# Substitutions in an antibody against an Algoriphagus viral A-type inclusion protein

The antibody Fv studied here covers a helical surface of the viral A-type inclusion protein from Algoriphagus, where nonpolar side chains and small polar ones lie among charged residues. All structures and effects described come from a structure prediction model rather than from measurement, so real binding may differ.

Target sequence: MKRTILYLILASFTLLYACGPSGPSENEILRAEVIAVHDEVMPKMGQLKSLERKALEKAKELQSQEVVDSVAVEKYKALAYDLNHAHEAMFEWMHQYEQLDEGKSEEELEEYLDTQMILVSEVNVEMKTALTKADDLLK

Starting antibody: VH: EVTLKESGPALVKPTQTLTLTCTFSGFAPSSSVLGDGWIRQPPGKALEWLANIFKNDLKFYNPSLKNRLTISKDTSKNQVVLTMTNMDPVDTATYYCARFDLPAHDVWGQGTMVTVSS VL: DIQMTQSPSSLSASVGDRVTITCLASEDIDIFLAWYQQKPGKAPKLLIYAASFLESGVPSRFSGSGSGTDYTLTISSLQPEDFATYYCQQSLGKTVTFGGGTKVEIK

Computed backbone of the complex, before any changes:
């Protein structure tokens, strides 16, 4: 980013004149916490797709048998749906999430980040729930 | 294992402010976003959610009671505090604190009965 | 504000009966539904979270199902210790809402 070079130059001068650094603002802390919730589960995105494919393969295998256990087929199709839905929920969250706080007052930014914390926390729960269901059903 | 215990007055006069404290002890692993909340139950009636507070200090309140409720925490004391202003006899209930491990309240205190009477 | 309509408000059944309890949400709540059991004089106990997952230590005769706005708690073979009031709860978004409760009485 172009601002990184500018801040490095300014940081050199301000270290000589600073009244002391302050800690992160409440909104900086809240933004970091939103990102922490995202980061906890983001590495599992590929696993969601892999497990979805395995669930669909299991459903197809059961569907192709001479005597079809339709309850079992629907169980694995439902698991595949849940895994895909969780994957889509994370993409949707990332697409709408704004890392820059352009044009927001501190109060508007706090409200925004409060809302984002709810949304990302719900995605986090949905992903963990789908993965737990997959662990139970696809062992 | 985690346990929760409610403390506060058993009797409050109308118009007074109720302060309830939930004290946590022990450990239990969490599989999701962790918070704590308060739920009340008038005698013979249904459960009514009051408020949740999360580890990051994010707070949510029952909209019908929002103007009367304040939830806060003191992590150094393992405590969550609820205040409810302008108490009325209709607020007579058992008040529970409960751990909120999104999406459910998975560990509950025993409850404390609060009677609002002159 | 999401409302939860729980039915029936009470029921009587015999030991061994299959019992079903329903909750209707005023809008789609996805998996953000839980079921609780409460015995007289006791705090509620979590039975089912995320619509269909059994909490640790809950007997397998309890099950949850549903999606969207319609959710069901089933007790496959009612036992004497299942005499209690049952509550559903939604937790989508900023608020939490309990259903009105279902009192299950053993004949």
């Amino acid at each position: 980013m172009k601002r990184t070079i500018l801040y490095l130059i300014l940081a050199s001068f301000t270290l000589l004149y600073a009244c002391g650094p302050s800690g992160p603002s409440e909104n900086e802390i809240l933004r970091a916490e939103v990102i922490a919730v995202h980061d906890e589960v983001m590495p599992k995105m590929g696993q969601l797709k892999s497990l979805e494919r395995k669930a669909l393969e299991k459903a197809k295998e059961l569907q192709s048998q001479e005597v079809v256990d339709s309850v079992a087929v629907e169980k694995y199709k439902a698991l595949a749906y849940d895994l895909n839905h969780a994957h889509e929920a994370m993409f949707e969250w990332m697409h709408q999430y704004e890392q820059l706080d352009e044009g927001k007052s501190e109060e508007e930014l706090e409200e925004y980040l409060d809302t984002q914390m709810i949304l990302v926390s719900e995605v986090n729960v949905e992903m963990k729930t789908a993965l737990t269901k997959a662990d139970d059903l696809l062992k | 294992e985690v346990t929760l215990k409610e403390s506060g007055p058993a009797l409050v006069k109308p118009t007074q402010t109720l302060t309830l404290t939930c004290t946590f002890s022990g450990f239990a692993p969490s599989s999701s976003v962790l918070g704590d909340g308060w739920i009340r139950q008038p005698p013979g009636k249904a459960l009514e959610w009051l408020a949740n507070i999360f580890k990051n200090d994010l707070k949510f309140y029952n909209p019908s009671l929002k103007n009367r409720l304040t939830i806060s925490k003191d992590t150094s004391k393992n405590q969550v505090v609820l205040t409810m202003t302008n108490m009325d006899p209709v607020d007579t209930a058992t008040y529970y604190c409960a751990r909120f491990d999104l999406p459910a309240h998975d560990v509950w205190g025993q409850g404390t009965m609060v009677t609002v009477s002159s | 504000d999401i409302q939860m309509t729980q039915s029936p408000s009470s029921l009587s059944a015999s030991v061994g009966d299959r019992v079903t309890i329903t909750c209707l949400a005023s809008e789609d709540i996805d998996i953000f539904l839980a079921w609780y059991q409460q015995k007289p004089g006791k705090a509620p106990k979590l039975l089912i979270y995320a619509a269909s997952f059994l909490e640790s230590g809950v007997p397998s005769r309890f099950s949850g199902s549903g999606s969207g706005t319609d959710y069901t708690l089933t007790i496959s073979s009612l036992q004497p210790e299942d005499f209690a009031t049952y509550y559903c709860q939604q937790s989508l978004g900023k608020t939490v809402t309990f259903g009105g409760g279902t009192k299950v009485e053993i004949k």

Numbering runs sequentially along each chain. At the start, heavy-chain L58 rests against target D114 and M117, heavy-chain F60 against target I118, heavy-chain V33 against target S121, and heavy-chain L102 against target S121 and V125. Light-chain F32 covers target E122 and V125, and the backbone of light-chain G93 hydrogen-bonds to that same glutamate. Farther along, light-chain D30 lies near target E126, light-chain I31 meets target E126 and T129, and light-chain F53 covers target T129, T132 and K133.

Each mutant is compared with the parent, meaning the best design so far.

## 1. Heavy-chain L102V

What happens when L102V shortens a side chain in CDR-H3?

The mutant comes out behind in the prediction. Leucine packs against target S121 and V125, whereas with valine the model cannot place the antibody confidently. Valine is also nonpolar, so the likely problem is its shorter reach or different branching.

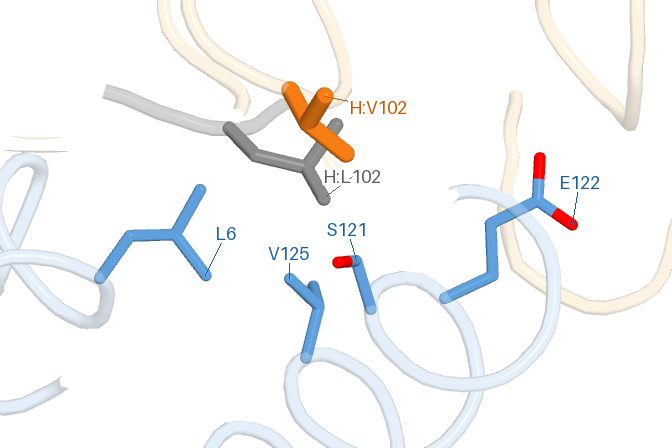
Heavy-chain L102V beside target S121, E122 and V125, with the old side chain gray, the new one orange and target residues blue. Throughout, dashed lines are the polar contacts of just the one model drawn; a bond that most other predictions lack is treated as absent in the text.

## 2. Heavy-chain N56S+F60Y

How does the antibody fare with N56S+F60Y in CDR-H2?

The pair is predicted to weaken binding. In the parent, heavy-chain N56 only grazes target L30, E33 and M117, while heavy-chain F60 lies against target I118. The mutant has no reliable pose. Tyrosine's hydroxyl may suit that nonpolar contact poorly, but the effects of the two substitutions cannot be separated.

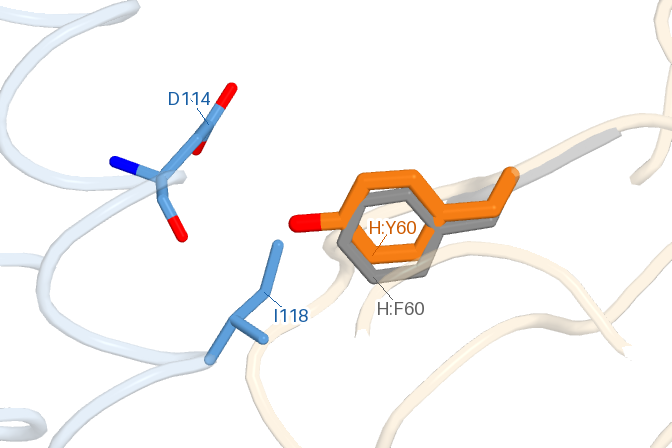
Heavy-chain F60Y, overlaid on the parent's pose, near target D114 and I118.

## 3. Light-chain G93Y

What follows from adding an aromatic ring to CDR-L3 with G93Y?

By the model, this mutant is less likely to bind. Glycine hydrogen-bonds to target E122 through its backbone, and no dependable complex emerges with tyrosine. A bulky side chain may crowd this close approach or alter the loop's shape.

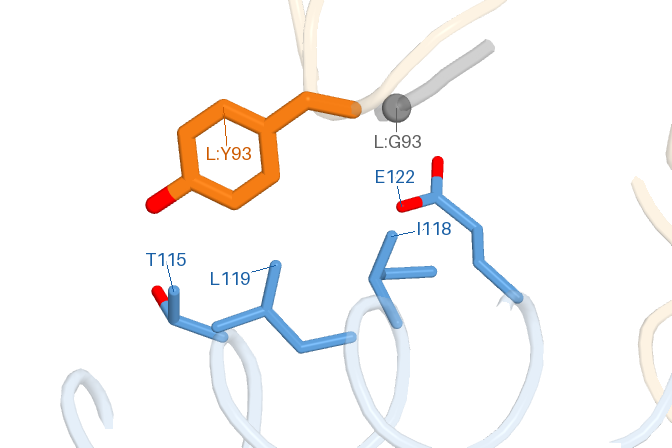
Light-chain G93Y with target T115, I118, L119 and E122.

## 4. Light-chain F53K

Does F53K, which exchanges a ring for a positive charge in CDR-L2, help or hurt?

The antibody is predicted to bind more weakly. Phenylalanine spreads across target T129, T132 and K133, and with lysine the placement becomes uncertain. Lysine probably replaces that flat packing surface poorly, and its charge may repel target K133.

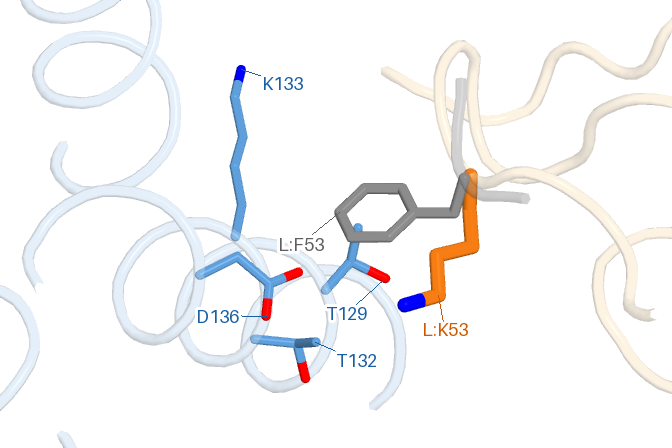
Light-chain F53K beside target T129, T132, K133 and D136.

## 5. Heavy-chain S31Y

What does enlarging a CDR-H1 side chain through S31Y do?

It puts the mutant behind in the prediction. Serine makes only glancing contact with target K128, and the tyrosine version yields no trustworthy pose. So slight a contact does not explain the result.

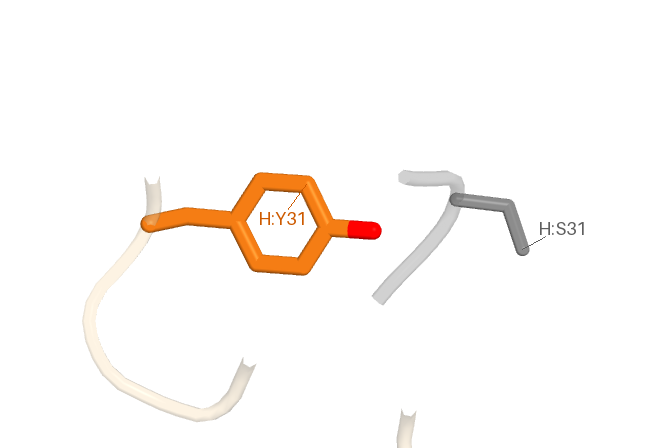
Heavy-chain S31Y, overlaid on the parent's pose, with no target residue close enough to draw.

## 6. Heavy-chain L102F

How does the larger side chain of L102F perform in CDR-H3?

This substitution is predicted to weaken binding. Leucine's fit against target S121 and V125 gives way to an uncertain arrangement. Since both valine and phenylalanine fall behind, shape seems to matter here beyond nonpolar character alone.

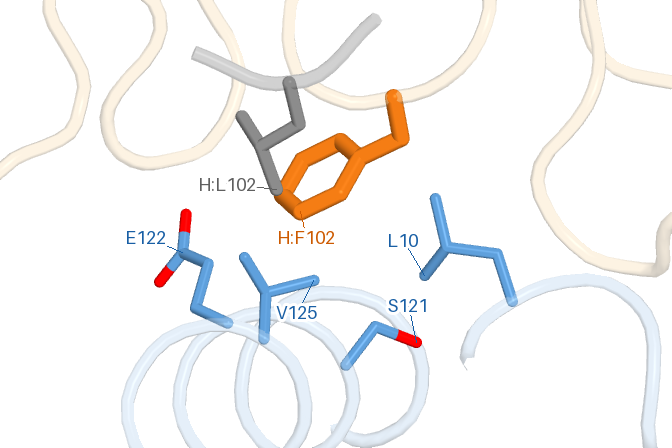
Heavy-chain L102F with target S121, E122 and V125.

## 7. Light-chain D30R

What is the effect of reversing a charge in CDR-L1 with D30R?

The mutant is predicted to bind more tightly and becomes the parent. Aspartate holds a negative charge close to the equally negative target E126. Arginine instead forms a salt bridge with that glutamate and packs against target H85, and the antibody's pose shifts. Turning repulsion into attraction is the likely reason for the gain, perhaps helped by arginine's long reach.

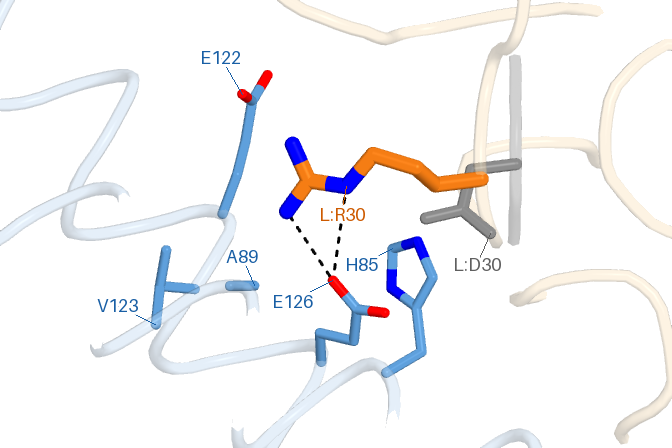
Light-chain D30R among target H85, A89, E122, V123 and E126.

## 8. Heavy-chain L102F + light-chain R30V

Where does the design stand when heavy-chain L102F is combined with light-chain R30V?

It comes out far behind in the prediction. Valine cannot make arginine's salt bridge to target E126, and phenylalanine replaces a leucine that now touches target S121, E122 and V125. The model finds no convincing pose. Both substitutions plausibly contribute, though their shares are unknown.

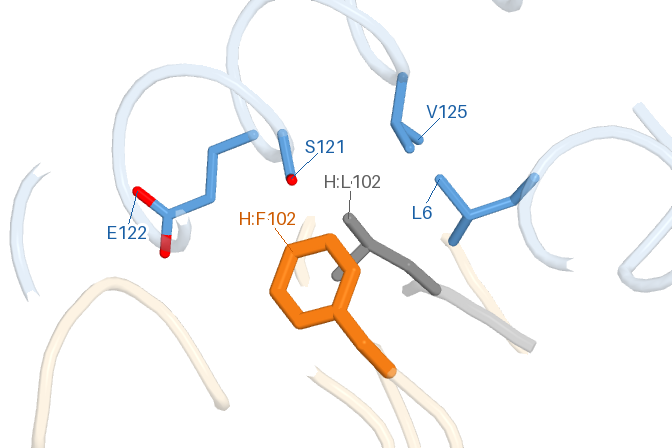
Heavy-chain L102F near target L6, S121, E122 and V125.

## 9. Heavy-chain S31Y

How does heavy-chain S31Y behave in a parent that carries light-chain R30?

Again the mutant is less likely to bind, by the model. Neither serine nor tyrosine keeps a steady contact with the target, so the contacts leave this loss unexplained.

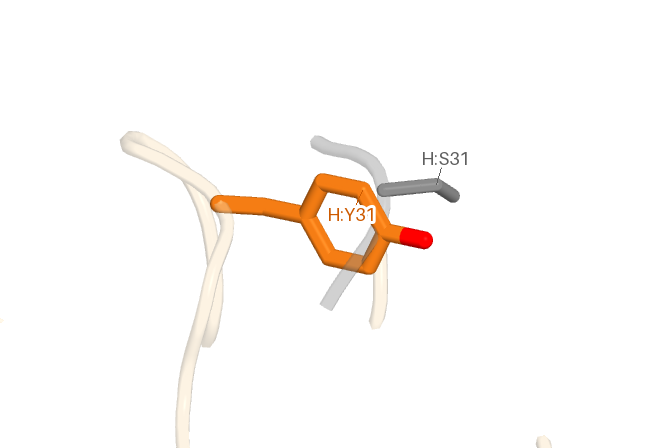
Heavy-chain S31Y, with the parent overlaid on the mutant's pose and no target residue near enough to draw.

## 10. Heavy-chain V33L + light-chain F32V

What comes of pairing V33L in CDR-H1 with F32V in CDR-L1?

The antibody is predicted to bind much more weakly. In the parent, heavy-chain V33 just brushes target S121 and light-chain F32 lies against target E122. The mutant cannot be placed with confidence. Losing the ring could leave a gap at the interface, but this pair alone cannot show which substitution is responsible.

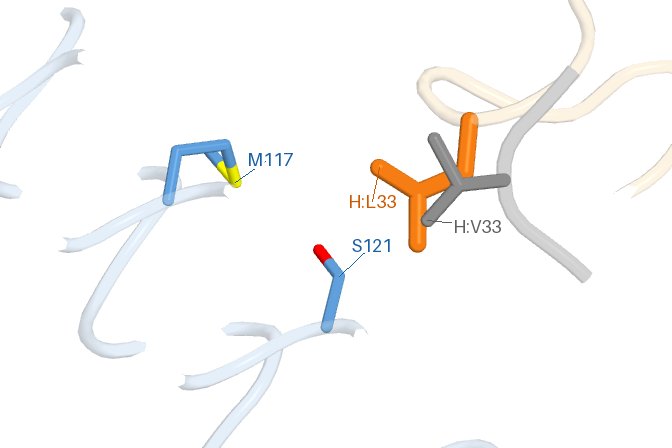
Heavy-chain V33L, overlaid on the parent's pose, beside target M117 and S121.

## 11. Light-chain F32K

What if F32K alone puts a positive charge at that CDR-L1 position?

By the model, the mutant is far less likely to bind. Phenylalanine's packing against target E122 is replaced by an unreliable pose. Although lysine could in principle pair with a glutamate, the result suggests that the ring's broad surface matters more here than an opposite charge.

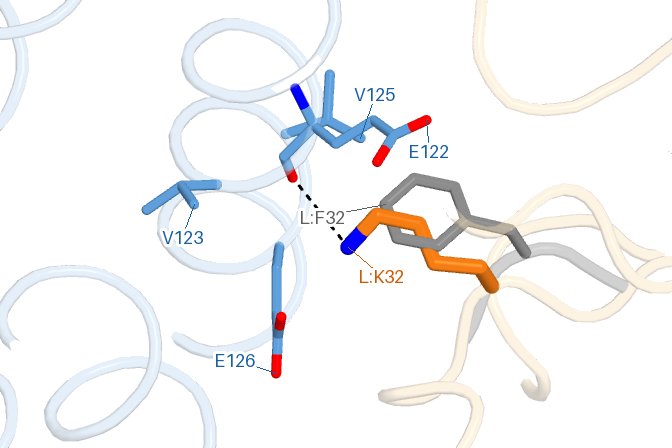
Light-chain F32K with target E122, V123, V125 and E126.

## 12. Heavy-chain V33N + light-chain F32L

How does heavy-chain V33N together with light-chain F32L compare with the parent?

The pair is predicted to weaken binding greatly. Asparagine brings a polar group to where valine skims target S121, and leucine removes the ring beside target E122. No dependable contacts can be read from the mutant. Every mutant lacking light-chain F32 falls far behind, which points to the ring, although the asparagine may also carry a cost.

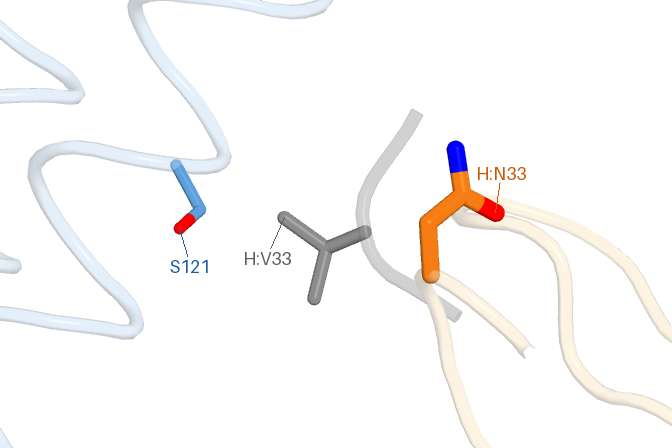
Heavy-chain V33N, overlaid on the parent's pose, next to target S121.

## 13. Heavy-chain L102V

What does heavy-chain L102V do with light-chain R30 in place?

This time it lands far behind in the prediction. Leucine spans target S121, E122 and V125, and valine again leaves the model unsure of the complex. The light-chain salt bridge apparently cannot make up for a poorer fit in CDR-H3.

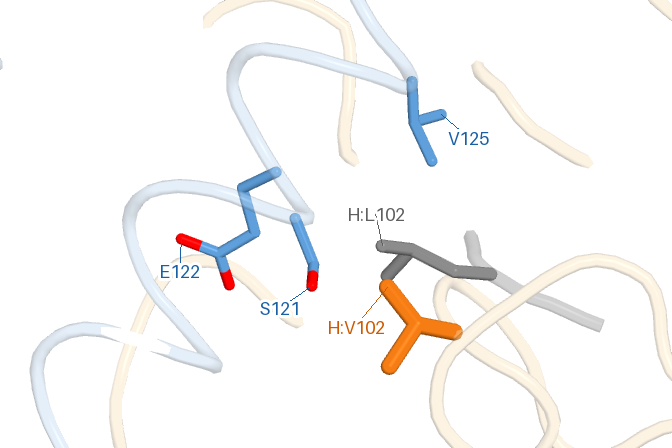
Heavy-chain L102V beside target S121, E122 and V125.

## 14. Heavy-chain L58I+F60L

What results from L58I+F60L, two nonpolar exchanges in CDR-H2?

The mutant comes out ahead in the prediction, and both substitutions pass into the parent. Where heavy-chain L58 packs against target D114, isoleucine also reaches target M117. Meanwhile, heavy-chain L60 touches target I118 more lightly than phenylalanine does. The added methionine contact may outweigh that lighter touch, but neither substitution is tested alone.

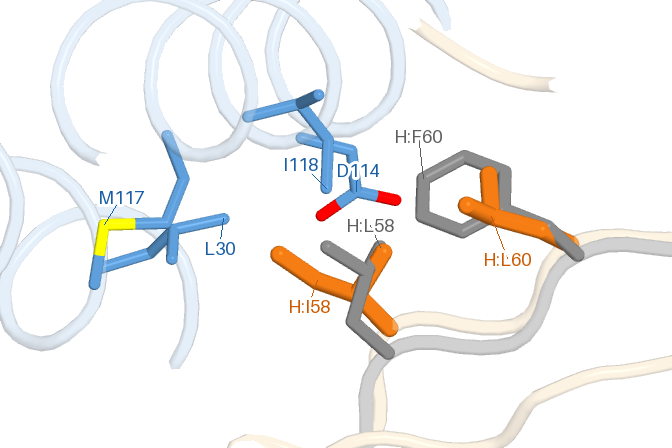
Heavy-chain L58I+F60L with target L30, D114, M117 and I118.

## 15. Heavy-chain V33L

How does V33L in CDR-H1 fare on its own?

It is predicted to strengthen binding and is carried forward. Valine has no steady target contact in this parent, whereas the longer leucine packs against target S121. The pose shifts, and light-chain F32 gains contact with target V125. The extra reach probably helps the antibody settle against the helix. This also suggests that light-chain F32V drives the loss in mutant 10, though the parents differ.

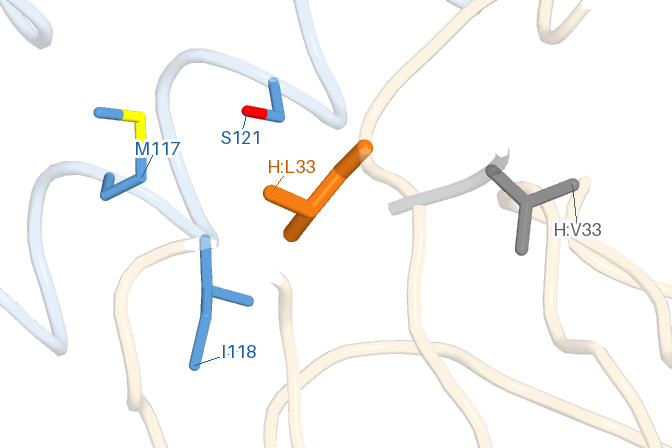
Heavy-chain V33L, with the parent overlaid on the mutant's pose, near target M117, I118 and S121.

## 16. Light-chain L92F+G93N

What happens when L92F+G93N enlarges two neighbors in CDR-L3?

The mutant is predicted to bind more weakly, so the parent stays. Light-chain F92 packs against target E122, which leucine only grazes, and light-chain N93 keeps the backbone hydrogen bond to it. However, light-chain I31 loses its contact with target V125. A local gain may thus come at the expense of packing elsewhere, with either substitution a possible cause.

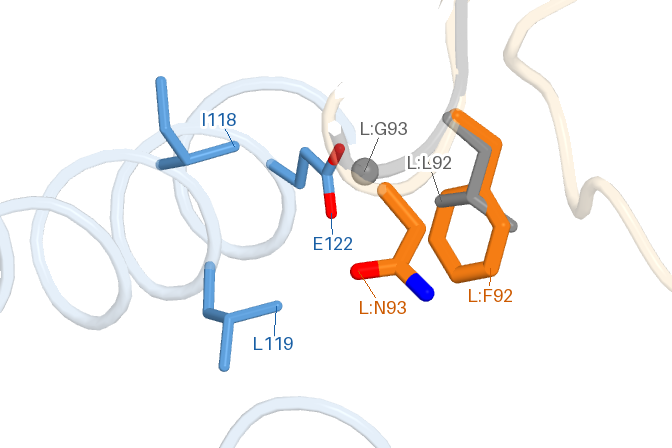
Light-chain L92F+G93N beside target I118, L119 and E122.

## What this target wants from a binder

The best design is mutant 15, which carries heavy-chain V33L+L58I+F60L and light-chain D30R. It comes out far ahead of the starting antibody in the prediction, and its interface is modelled with confidence.

Final antibody: VH: EVTLKESGPALVKPTQTLTLTCTFSGFAPSSSLLGDGWIRQPPGKALEWLANIFKNDIKLYNPSLKNRLTISKDTSKNQVVLTMTNMDPVDTATYYCARFDLPAHDVWGQGTMVTVSS VL: DIQMTQSPSSLSASVGDRVTITCLASEDIRIFLAWYQQKPGKAPKLLIYAASFLESGVPSRFSGSGSGTDYTLTISSLQPEDFATYYCQQSLGKTVTFGGGTKVEIK

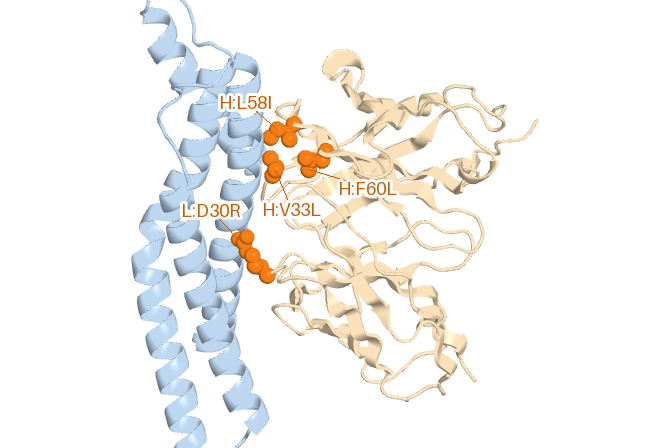
The whole final complex, with the target pale blue, the antibody pale orange and side chains that differ from the start as orange spheres.

On the heavy chain, the predictions favor aliphatic side chains of suitable length and shape. Heavy-chain L102 covers target S121, E122 and V125, and heavy-chain L33 reaches target S121. Heavy-chain I58 and L60, supported only as a pair, cover target D114, M117 and I118.

On the light chain, they favor arginine at position 30, paired with target E126 and resting on target H85. They also favor keeping the rings of light-chain F32, over target E122 and V125, and light-chain F53, over target T129, T132 and K133. Light-chain G93 appears best left small, with its backbone bonded to target E122. Light-chain I31 packs against target V125, E126 and T129, and light-chain K94 hydrogen-bonds to target T115, but neither position is varied here.

The predictions argue against a negative charge beside target E126, lysine in place of either light-chain ring, valine or phenylalanine at heavy-chain 102, tyrosine at heavy-chain 31, and added bulk around light-chain 92 and 93.